User: The target is an Rrf2 family transcriptional regulator from Bacillota: MKYSKATNYALHTMVYLANLPAEKSVGVKELASKQNVSPTYLSKVLTMLVKAGFVESITGVNGGYKLAKPANDISFLDVIQAIEGKTAFFHCDPKNHSESKPHCLIGEVMGNAEQEMENYLSKQTIGSIVVETEKHHH

The starting design is an 83-residue minibinder: SPAYENGDGDRMLLSFIRRLIEAYEQWKNGVDLGLTEEQKALLTKKYREMMAAERPIEVALSFDQEEIEILDQVLEKFDAANQ

Predicted structure:
């Protein structure tokens, strides 16, 4: 399973905003600079996060972006689903299997793995990892 | 201008869309923007997608990072031509 670039930028943005002092906001140009990405692309990502209710866009001279809810109330799964949608990783068409489960053994394994990952990510909050991510030198 | 004008992602994305439309229309009306063939092709494709959509902002949400970077280059040339 592979994160999209948008999901990666979204998660990093959420963690950055969670590290800000309370009621502080930050502009898209600064956020984009921290991530080495075009401000236009990051504004797309921020728009998706605002629509999902995780980020607040504030206009005016002291405007910018900040979290819309406490960092501990936003799970990793919440952010991932706001960007990727809730599409299952592996589908088993019920019509093809007529209520039977044996022919979906591969689908059951993959579905269980997906559920375990979602359960884990739903319990991990943005607030639980408000620390700098270590970089591996290359 | 104030340092905070770029703090609204929705405003920046909407400005990006408006300027792309203007750049396409200037180019089609004979203004030489100095666009490369790649820039012309992408600008044309995305203009058509945005004009066919009921809400151009939703189309722009689908643009990938490479597309946005190329279109930002188009807008740099558009800005230079309209100083």
């Amino acid at each position: 399973m592979k994160y999209s670039k948008a999901t990666n930028y979204a998660l990093h943005t959420m963690v950055y905003l969670a590290n800000l002092p309370a009621e502080k906001s930050v502009g898209v140009k600064e956020l984009a600079s921290k991530q080495n990405v075009s401000p236009t692309y990051l504004s797309k990502v921020l728009t998706m996060l605002v629509k999902a209710g995780f980020v607040e866009s504030i206009t005016g001279v002291n405007g910018g972006y900040k979290l819309a809810k406490p960092a501990n109330d936003i799970s990793f799964l919440d952010v991932i689903q706001a960007i990727e949608g809730k599409t299952a990783f592996f589908h088993c068409d019920p019509k093809n299997h007529s209520e039977s489960k044996p022919h979906c053994l591969i689908g059951e394994v993959m579905g269980n793995a997906e559920q375990e990952m979602e359960n884990y990510l739903s319990k991990q909050t943005i607030g639980s990892i408000v620390v700098e991510t270590e970089k591996h030198h290359h | 201008s104030p340092a905070y004008e770029n703090g609204d992602g929705d405003r920046m994305l909407l400005s990006f869309i408006r300027r792309l439309i203007e750049a396409y229309e200037q180019w089609k009306n004979g203004v030489d923007l100095g666009l490369t063939e790649e820039q012309k092709a992408l600008l044309t494709k995305k203009y058509r997608e945005m004009m066919a959509a009921e809400r151009p902002i939703e189309v722009a949400l689908s643009f990938d990072q490479e597309e946005i970077e190329i279109l930002d280059q188009v807008l740099e040339k558009f800005d230079a031509a309209n100083q």

What is the site like?

Model: It centres on a target helix bearing Pro39, Thr40, Tyr41, Ser43, Lys44, Thr47, Val50 and Lys51, a mix of hydroxyl groups, positive charges and nonpolar patches. Nearby lie the target's Val28 and its strand residues Ser57 and Tyr65. All structures and outcomes here are computed, with no experimental check.

User: Is the effect of p.Gly7Ser + p.Gly9Arg on affinity positive, negative or null?

Model: Negative, by prediction, so the starting design stays. Binder Gly7 sits in a loop and Gly9 in helix 1, and both mutations add side chains where there were none. Neither design is placed reliably on the target, so contacts cannot explain the drop.

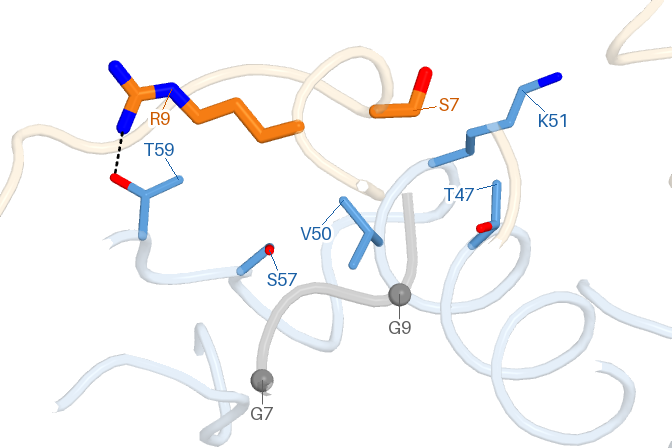
The p.Gly7Ser + p.Gly9Arg sites near target Thr47, Val50 and Ser57, with the old binder overlaid on the new pose, old side chains gray, new ones orange and target residues blue. Here and below, any dashes link polar atoms that lie close in one sampled model; the text follows the consensus of the predictions, so the two can differ.

User: Is p.Tyr4Asp worth pursuing for binding?

Model: Not for binding, which is predicted to be about unchanged. An aromatic ring in a binder loop gives way to a short acid that finds no lasting partner on the target. The starting design remains the best design so far.

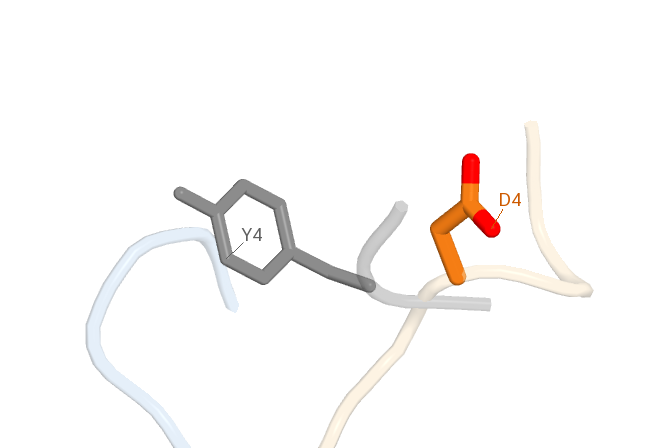
The p.Tyr4Asp site, with the old binder overlaid on the new pose and no target residue close enough to draw.

User: Which direction does affinity move with p.Asp10Gly?

Model: Sharply upward, in the prediction. The previously unsettled binder now takes a defined position, with Gly10 of helix 1 grazing target Thr47 and Tyr65. Removing a charged side chain probably lets the helix approach closely without burying a carboxylate. This candidate becomes the best design so far, and the mutation carries forward.

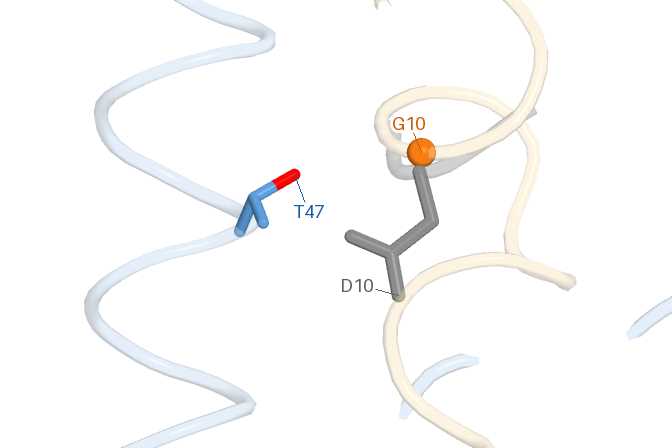
The p.Asp10Gly site beside target Thr47.

User: Would swapping that design for its p.Met12Ile + p.Gln65Glu variant improve our hit?

Model: No, it is a large predicted setback. Binder Met12, in helix 1, rests against target Lys29, Pro39 and Ser43, while binder Gln65, in helix 4, lies against target Tyr41. With a branched chain at one position and an acid at the other, no dependable complex emerges. This pair alone cannot apportion the blame.

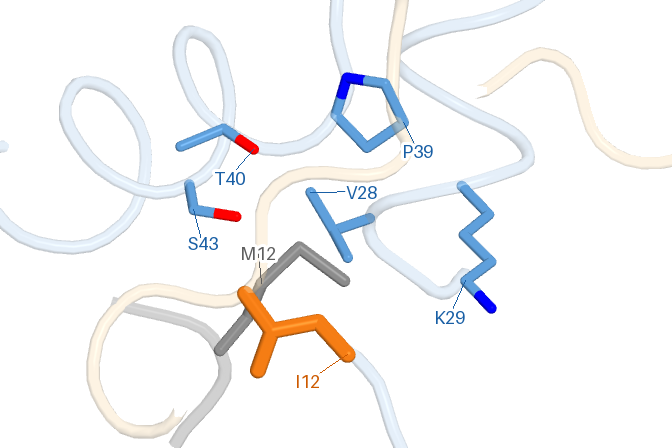
The p.Met12Ile mutation overlaid on the earlier pose, near target Lys29, Pro39 and Ser43.

User: In the model, does p.Leu61Ser tighten or loosen the complex?

Model: It loosens it greatly. Leu61, in binder helix 3, nestles against target Lys44, Thr47 and Met48, and its backbone hydrogen-bonds to Lys44. The serine candidate has no settled placement. A small polar group presumably cannot cover the nonpolar parts of those residues as leucine does.

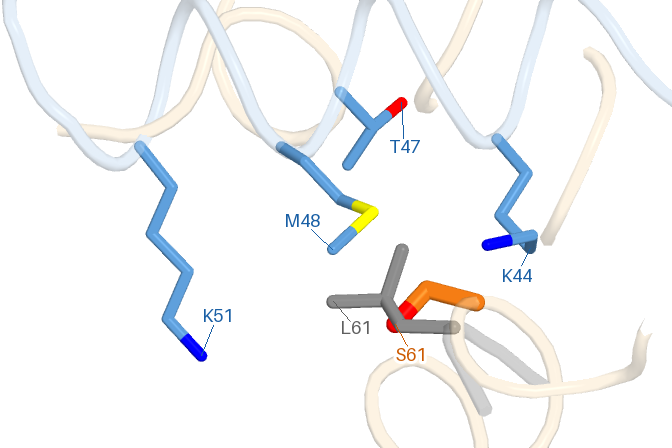
The p.Leu61Ser mutation overlaid on the earlier pose, near target Lys44, Thr47 and Met48.

User: p.Asp72Val: keep or toss, binding-wise?

Model: Toss; predicted binding is far worse. Asp72, in binder helix 4, hydrogen-bonds to target Thr40. Valine's side chain cannot accept a bond from that hydroxyl, which may be why the candidate loses its defined position.

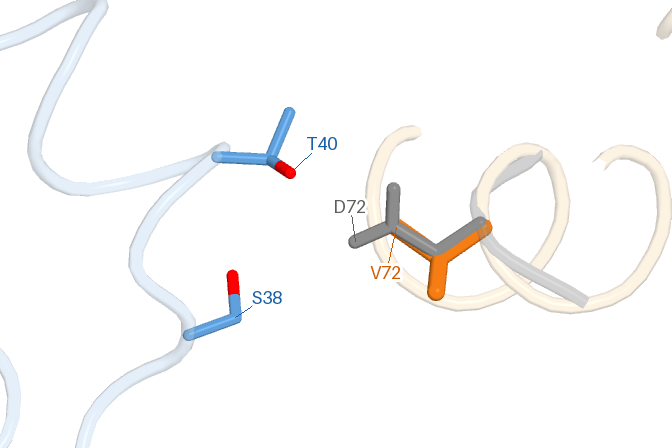
The p.Asp72Val mutation overlaid on the earlier pose, near target Ser38 and Thr40.

User: Is the effect of p.Asp8Phe positive, negative or null?

Model: Strongly negative for computed affinity. Asp8, in binder helix 1, leans on target Tyr65 and hydrogen-bonds to it through the binder backbone. With phenylalanine, the docking becomes uncertain. The bulky ring may be incompatible with that close approach to the target strand.

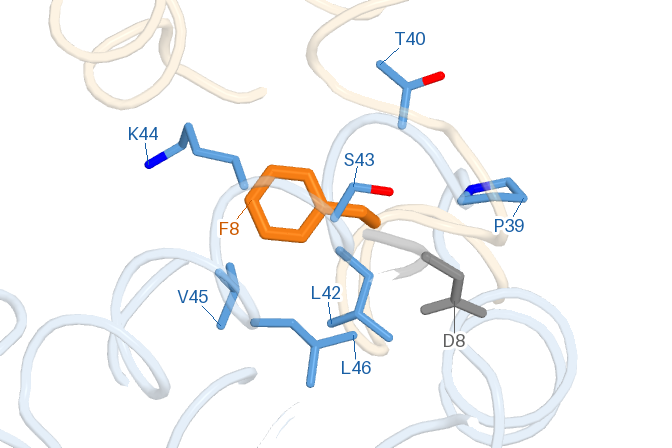
The p.Asp8Phe mutation overlaid on the earlier pose, with target Pro39, Thr40, Ser43 and Lys44.

User: Is p.Asp8Phe + p.Ala60Leu worth pursuing?

Model: No, it is expected to bind far worse. The binder shifts: Phe8 lies against target Gly63 and Gly64 instead of Tyr65, and binder Met12 leaves target Ser43. Position 60, in binder helix 3, only brushes target Lys44 as either alanine or leucine, so the extra bulk seems to offer no compensation.

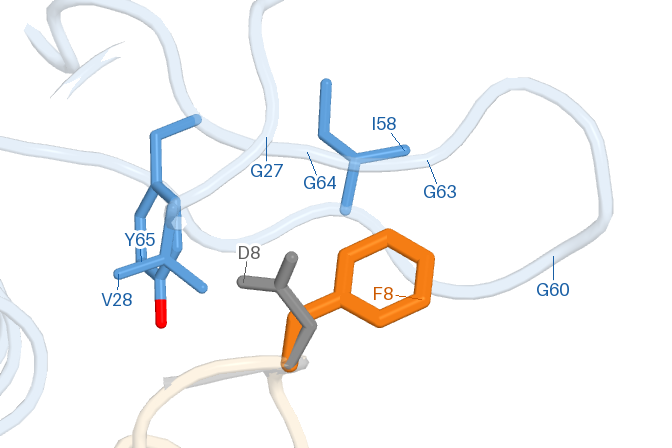
The p.Asp8Phe site among target Val28, Gly63, Gly64 and Tyr65.

User: Which way does affinity move with p.Glu58Trp + p.Leu61Ser?

Model: Steeply downward, as modelled. Binder helix 3 gives up both the Glu58 salt bridge to target Lys51 and the leucine that covers target Lys44, Thr47 and Met48, and no reliable arrangement remains. Since p.Leu61Ser is very damaging alone, this candidate says little about the tryptophan.

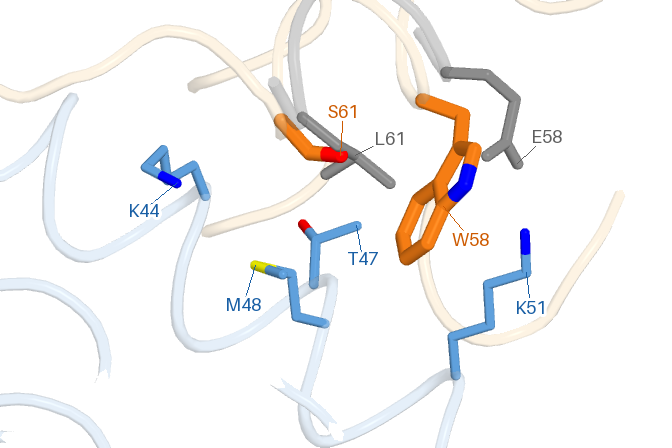
The p.Glu58Trp + p.Leu61Ser sites with target Lys44, Thr47, Met48 and Lys51.

User: Would replacing the best design so far with p.Asn6Ser + p.Gln65Val be an improvement?

Model: No, a major setback is predicted. Binder loop residue 6 skims target Thr59 as asparagine, and Ser57 too as serine. Binder Val65 keeps the contact with target Tyr41 and adds target Lys5, which also gains a salt bridge from binder Glu66. These apparent gains do not explain the result, and neither mutation is isolated.

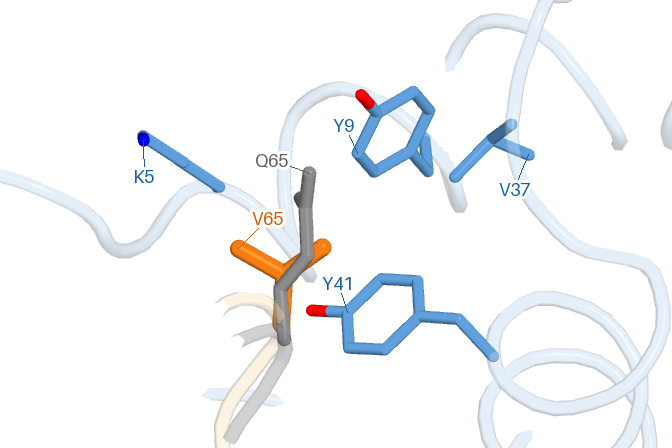
The p.Gln65Val site among target Lys5, Tyr9, Val37 and Tyr41.

User: Does p.Leu61Pro + p.Ile68Val tighten or loosen the modelled complex?

Model: It loosens it severely. Binder Pro61 retains the backbone bond to target Lys44 but none of leucine's packing. In binder helix 4, Val68 still meets target Thr40 and Tyr41 but, unlike isoleucine, misses Lys44. Elsewhere, binder Asp8, Met12 and Glu58 lose links to target Tyr65, Ser43 and Lys51, respectively, while binder Gly7 and Asp72 gain hydrogen bonds to target Ser57 and Ser38. Stripping cover from Lys44 plausibly contributes, and proline may also strain helix 3.

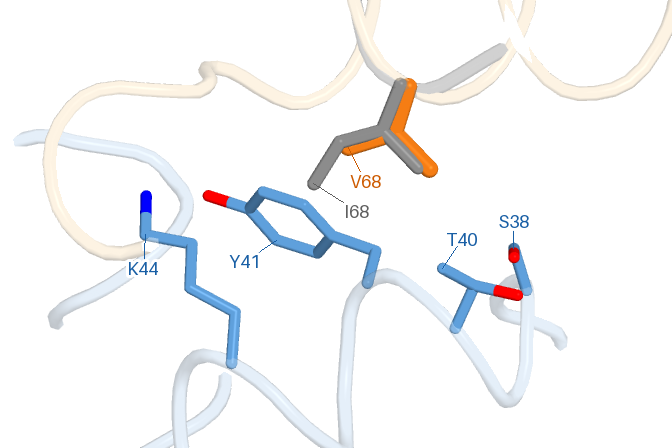
The p.Ile68Val site with target Ser38, Thr40, Tyr41 and Lys44.

User: p.Ala52Arg + p.Asp72Glu: keep or toss?

Model: Toss; computed binding worsens greatly. Position 52, in binder helix 2, has no persistent target contact either way. Binder Glu72 keeps the hydrogen bond to target Thr40 and adds one to Ser38, yet binder Asp8, Met12 and Ile68 lose links to target Tyr65, Ser43 and Lys44, respectively. The longer acid may nudge the binder out of place, though an effect of the arginine cannot be excluded.

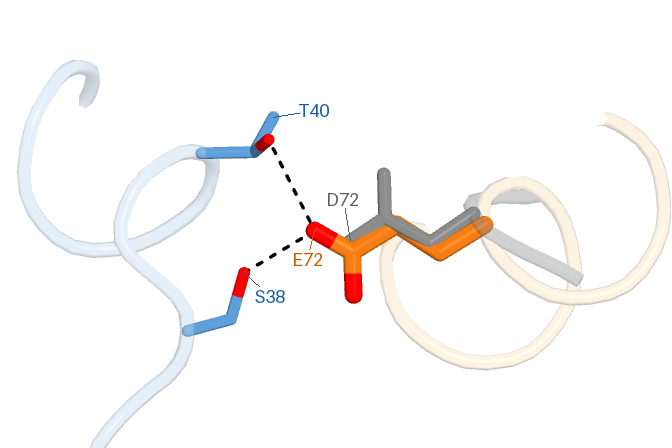
The p.Asp72Glu site beside target Ser38 and Thr40.

User: Is the effect of p.Gln65Glu alone positive, negative or null?

Model: Negative, with a large predicted loss of affinity. Binder Gln65 lies against target Tyr41, whereas the similarly sized glutamate leaves the complex ill-defined. A charge may be harder to shield from water there than a neutral amide. This mutation could account for its earlier result with p.Met12Ile, leaving the isoleucine's effect unknown.

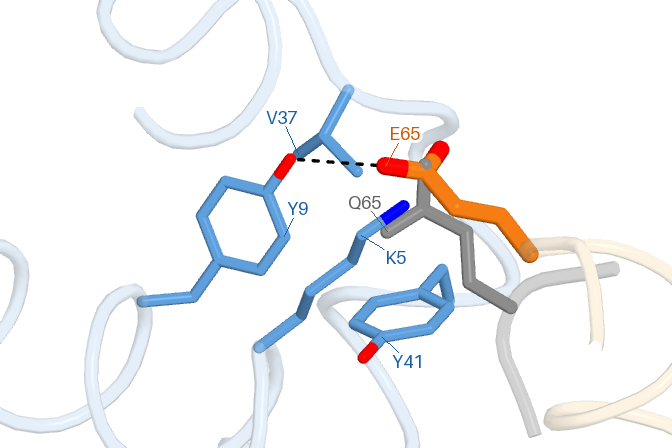
The p.Gln65Glu site among target Lys5, Tyr9, Val37 and Tyr41.

User: Is p.Ile68Val worth pursuing by itself?

Model: No, it is predicted to bind worse. One carbon shorter, binder Val68 holds on to target Thr40 and Tyr41 but no longer reaches Lys44, and the backbone bond from binder Asp8 to target Tyr65 also disappears. Isoleucine's extra reach appears useful, although this loss is milder than when p.Leu61Pro accompanies it.

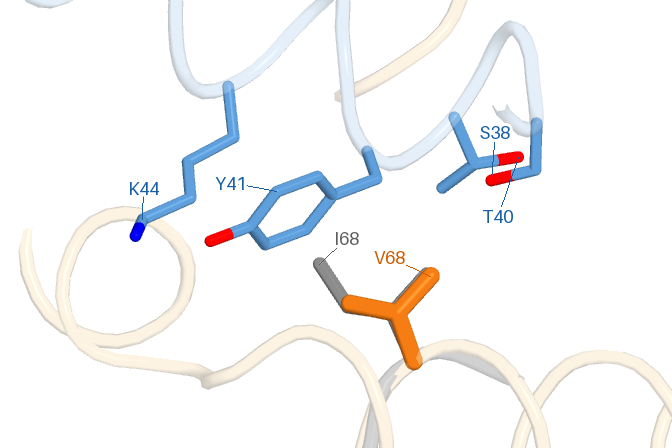
The p.Ile68Val site facing target Thr40, Tyr41 and Lys44.

User: Which direction does affinity take with p.Asp64Thr?

Model: Far downward, according to the model. Binder Asp64, in the loop before helix 4, has only a glancing contact with target Tyr41, yet the threonine candidate cannot be placed with confidence. That contact does not explain so large an effect. Aspartate often caps the start of a helix, so it might support the binder's own shape.

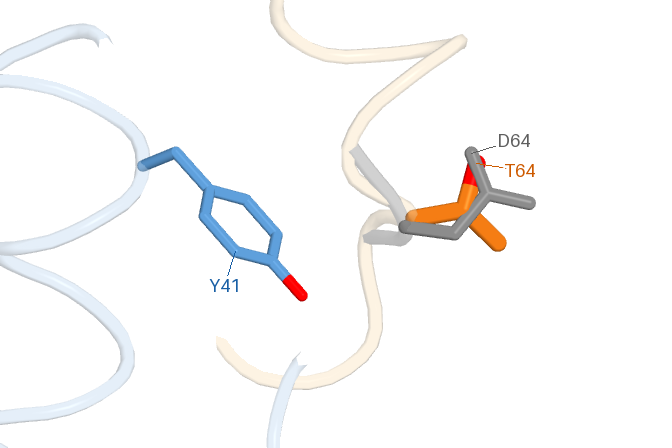
The p.Asp64Thr mutation overlaid on the earlier pose, near target Tyr41.

User: Would switching to p.Met12Tyr + p.Phe16Tyr improve our hit?

Model: No, the computed setback is large. In binder helix 1, Met12 contacts target Lys29, Pro39 and Ser43, and Phe16 rests on target Thr40. With two tyrosines, no convincing docking remains. A rigid ring at 12 or an added hydroxyl at 16 could crowd this face, but their effects cannot be separated.

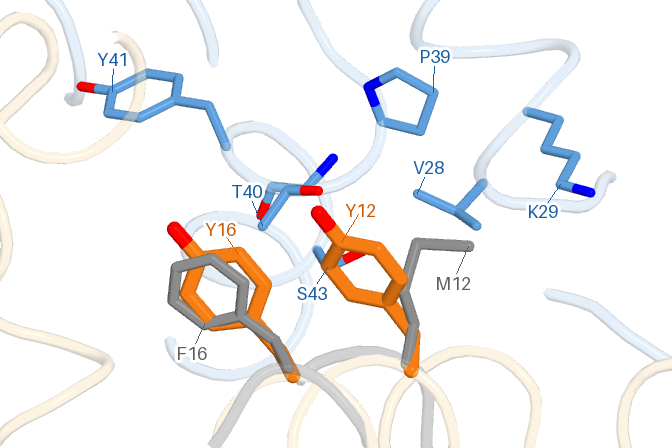
The p.Met12Tyr + p.Phe16Tyr mutations overlaid on the earlier pose, near target Lys29, Pro39, Thr40 and Ser43.

User: In the model, does p.Gly7Ser + p.Asp8Glu tighten or loosen the complex?

Model: It tightens it, making this candidate the best design so far, with both mutations kept. Binder Ser7 retains glycine's light contacts with target Ser57 and Tyr65 and also grazes Thr47 and Val50. Binder Glu8 still leans on target Tyr65, but its backbone now bonds to target Ser57 instead, and its side chain lies against target Val28 and hydrogen-bonds to that residue's backbone. Binder Leu13 gains packing against target Ser43 and Lys44, while binder Met12 leaves Ser43 and binder Leu61 loses its backbone bond to Lys44. Glutamate's longer reach is a plausible cause, but neither mutation is tested alone.

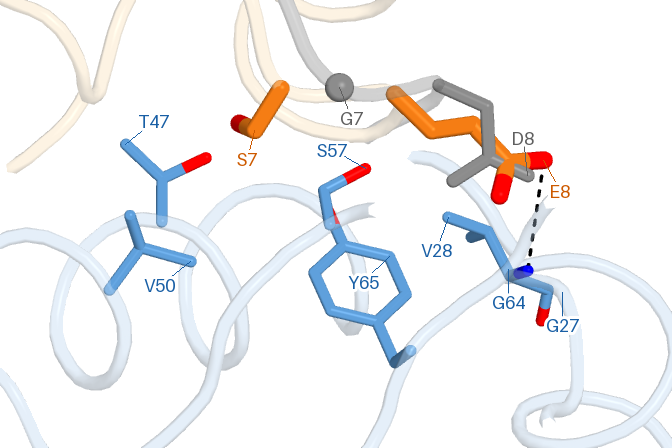
The p.Gly7Ser + p.Asp8Glu sites among target Val28, Thr47, Val50, Ser57 and Tyr65.

User: p.Glu58Trp on that design: keep or toss?

Model: Toss; expected binding is far worse. Binder Glu58 pairs with the positive charge of target Lys51. Bulky, neutral tryptophan cannot form that salt bridge, and the binder's placement becomes uncertain, suggesting that the lost charge, the added size or both matter.

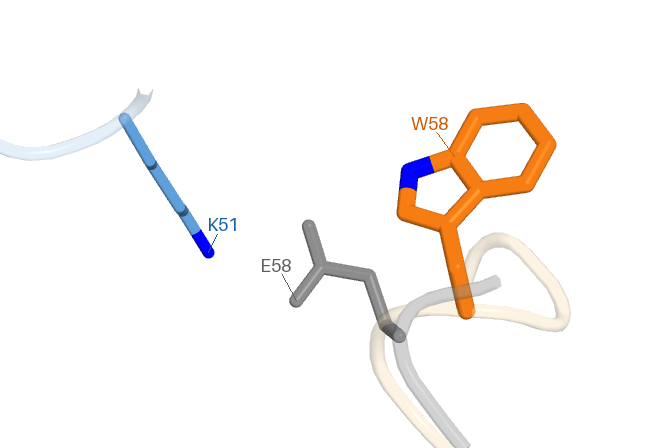
The p.Glu58Trp mutation overlaid on the earlier pose, near target Lys51.

User: Which candidate ranks best overall?

Model: The one carrying p.Gly7Ser + p.Asp8Glu + p.Asp10Gly, which has a confidently modelled interface and is predicted to bind far better than the start: SPAYENSEGGRMLLSFIRRLIEAYEQWKNGVDLGLTEEQKALLTKKYREMMAAERPIEVALSFDQEEIEILDQVLEKFDAANQ

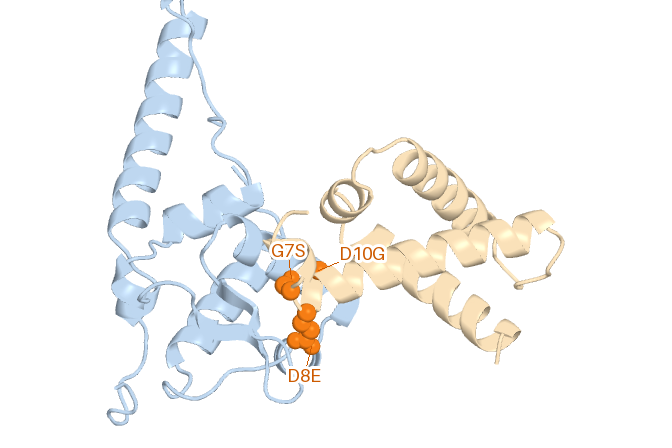
The whole final complex, with the target pale blue, the binder pale orange and the side chains changed by p.Gly7Ser + p.Asp8Glu + p.Asp10Gly as orange spheres.

User: What does this target want from a binder?

Model: The predictions favor a close approach by binder helix 1, where the backbones of Gly9 and Gly10 hydrogen-bond to target Tyr65 and Thr47, respectively. Glycine at 10 is the clearest single gain. Binder Ser7 and Glu8 are favored as a pair, with the acid reaching target Val28.

They also favor nonpolar cover along the target helix. Binder Leu61 covers target Lys44 and Thr47, and binder Ile68 spans target Thr40, Tyr41 and Lys44; shortening either costs predicted affinity. Binder Tyr4, Met12, Leu13 and Phe16 extend that cover, though their individual contributions are less certain.

Around this core, the model prefers specific polar partners: binder Glu58 for target Lys51, the short acid Asp72 for target Thr40, neutral Gln65 against target Tyr41, and the backbone of Phe63 for target Lys44. In the binder, it disfavors aromatic bulk at 8 or 58, aspartate at 10, serine at 61, threonine at 64, an acid at 65 and valine at 68 or 72. Added contacts alone are a poor guide, since several candidates gain them and still rank far worse.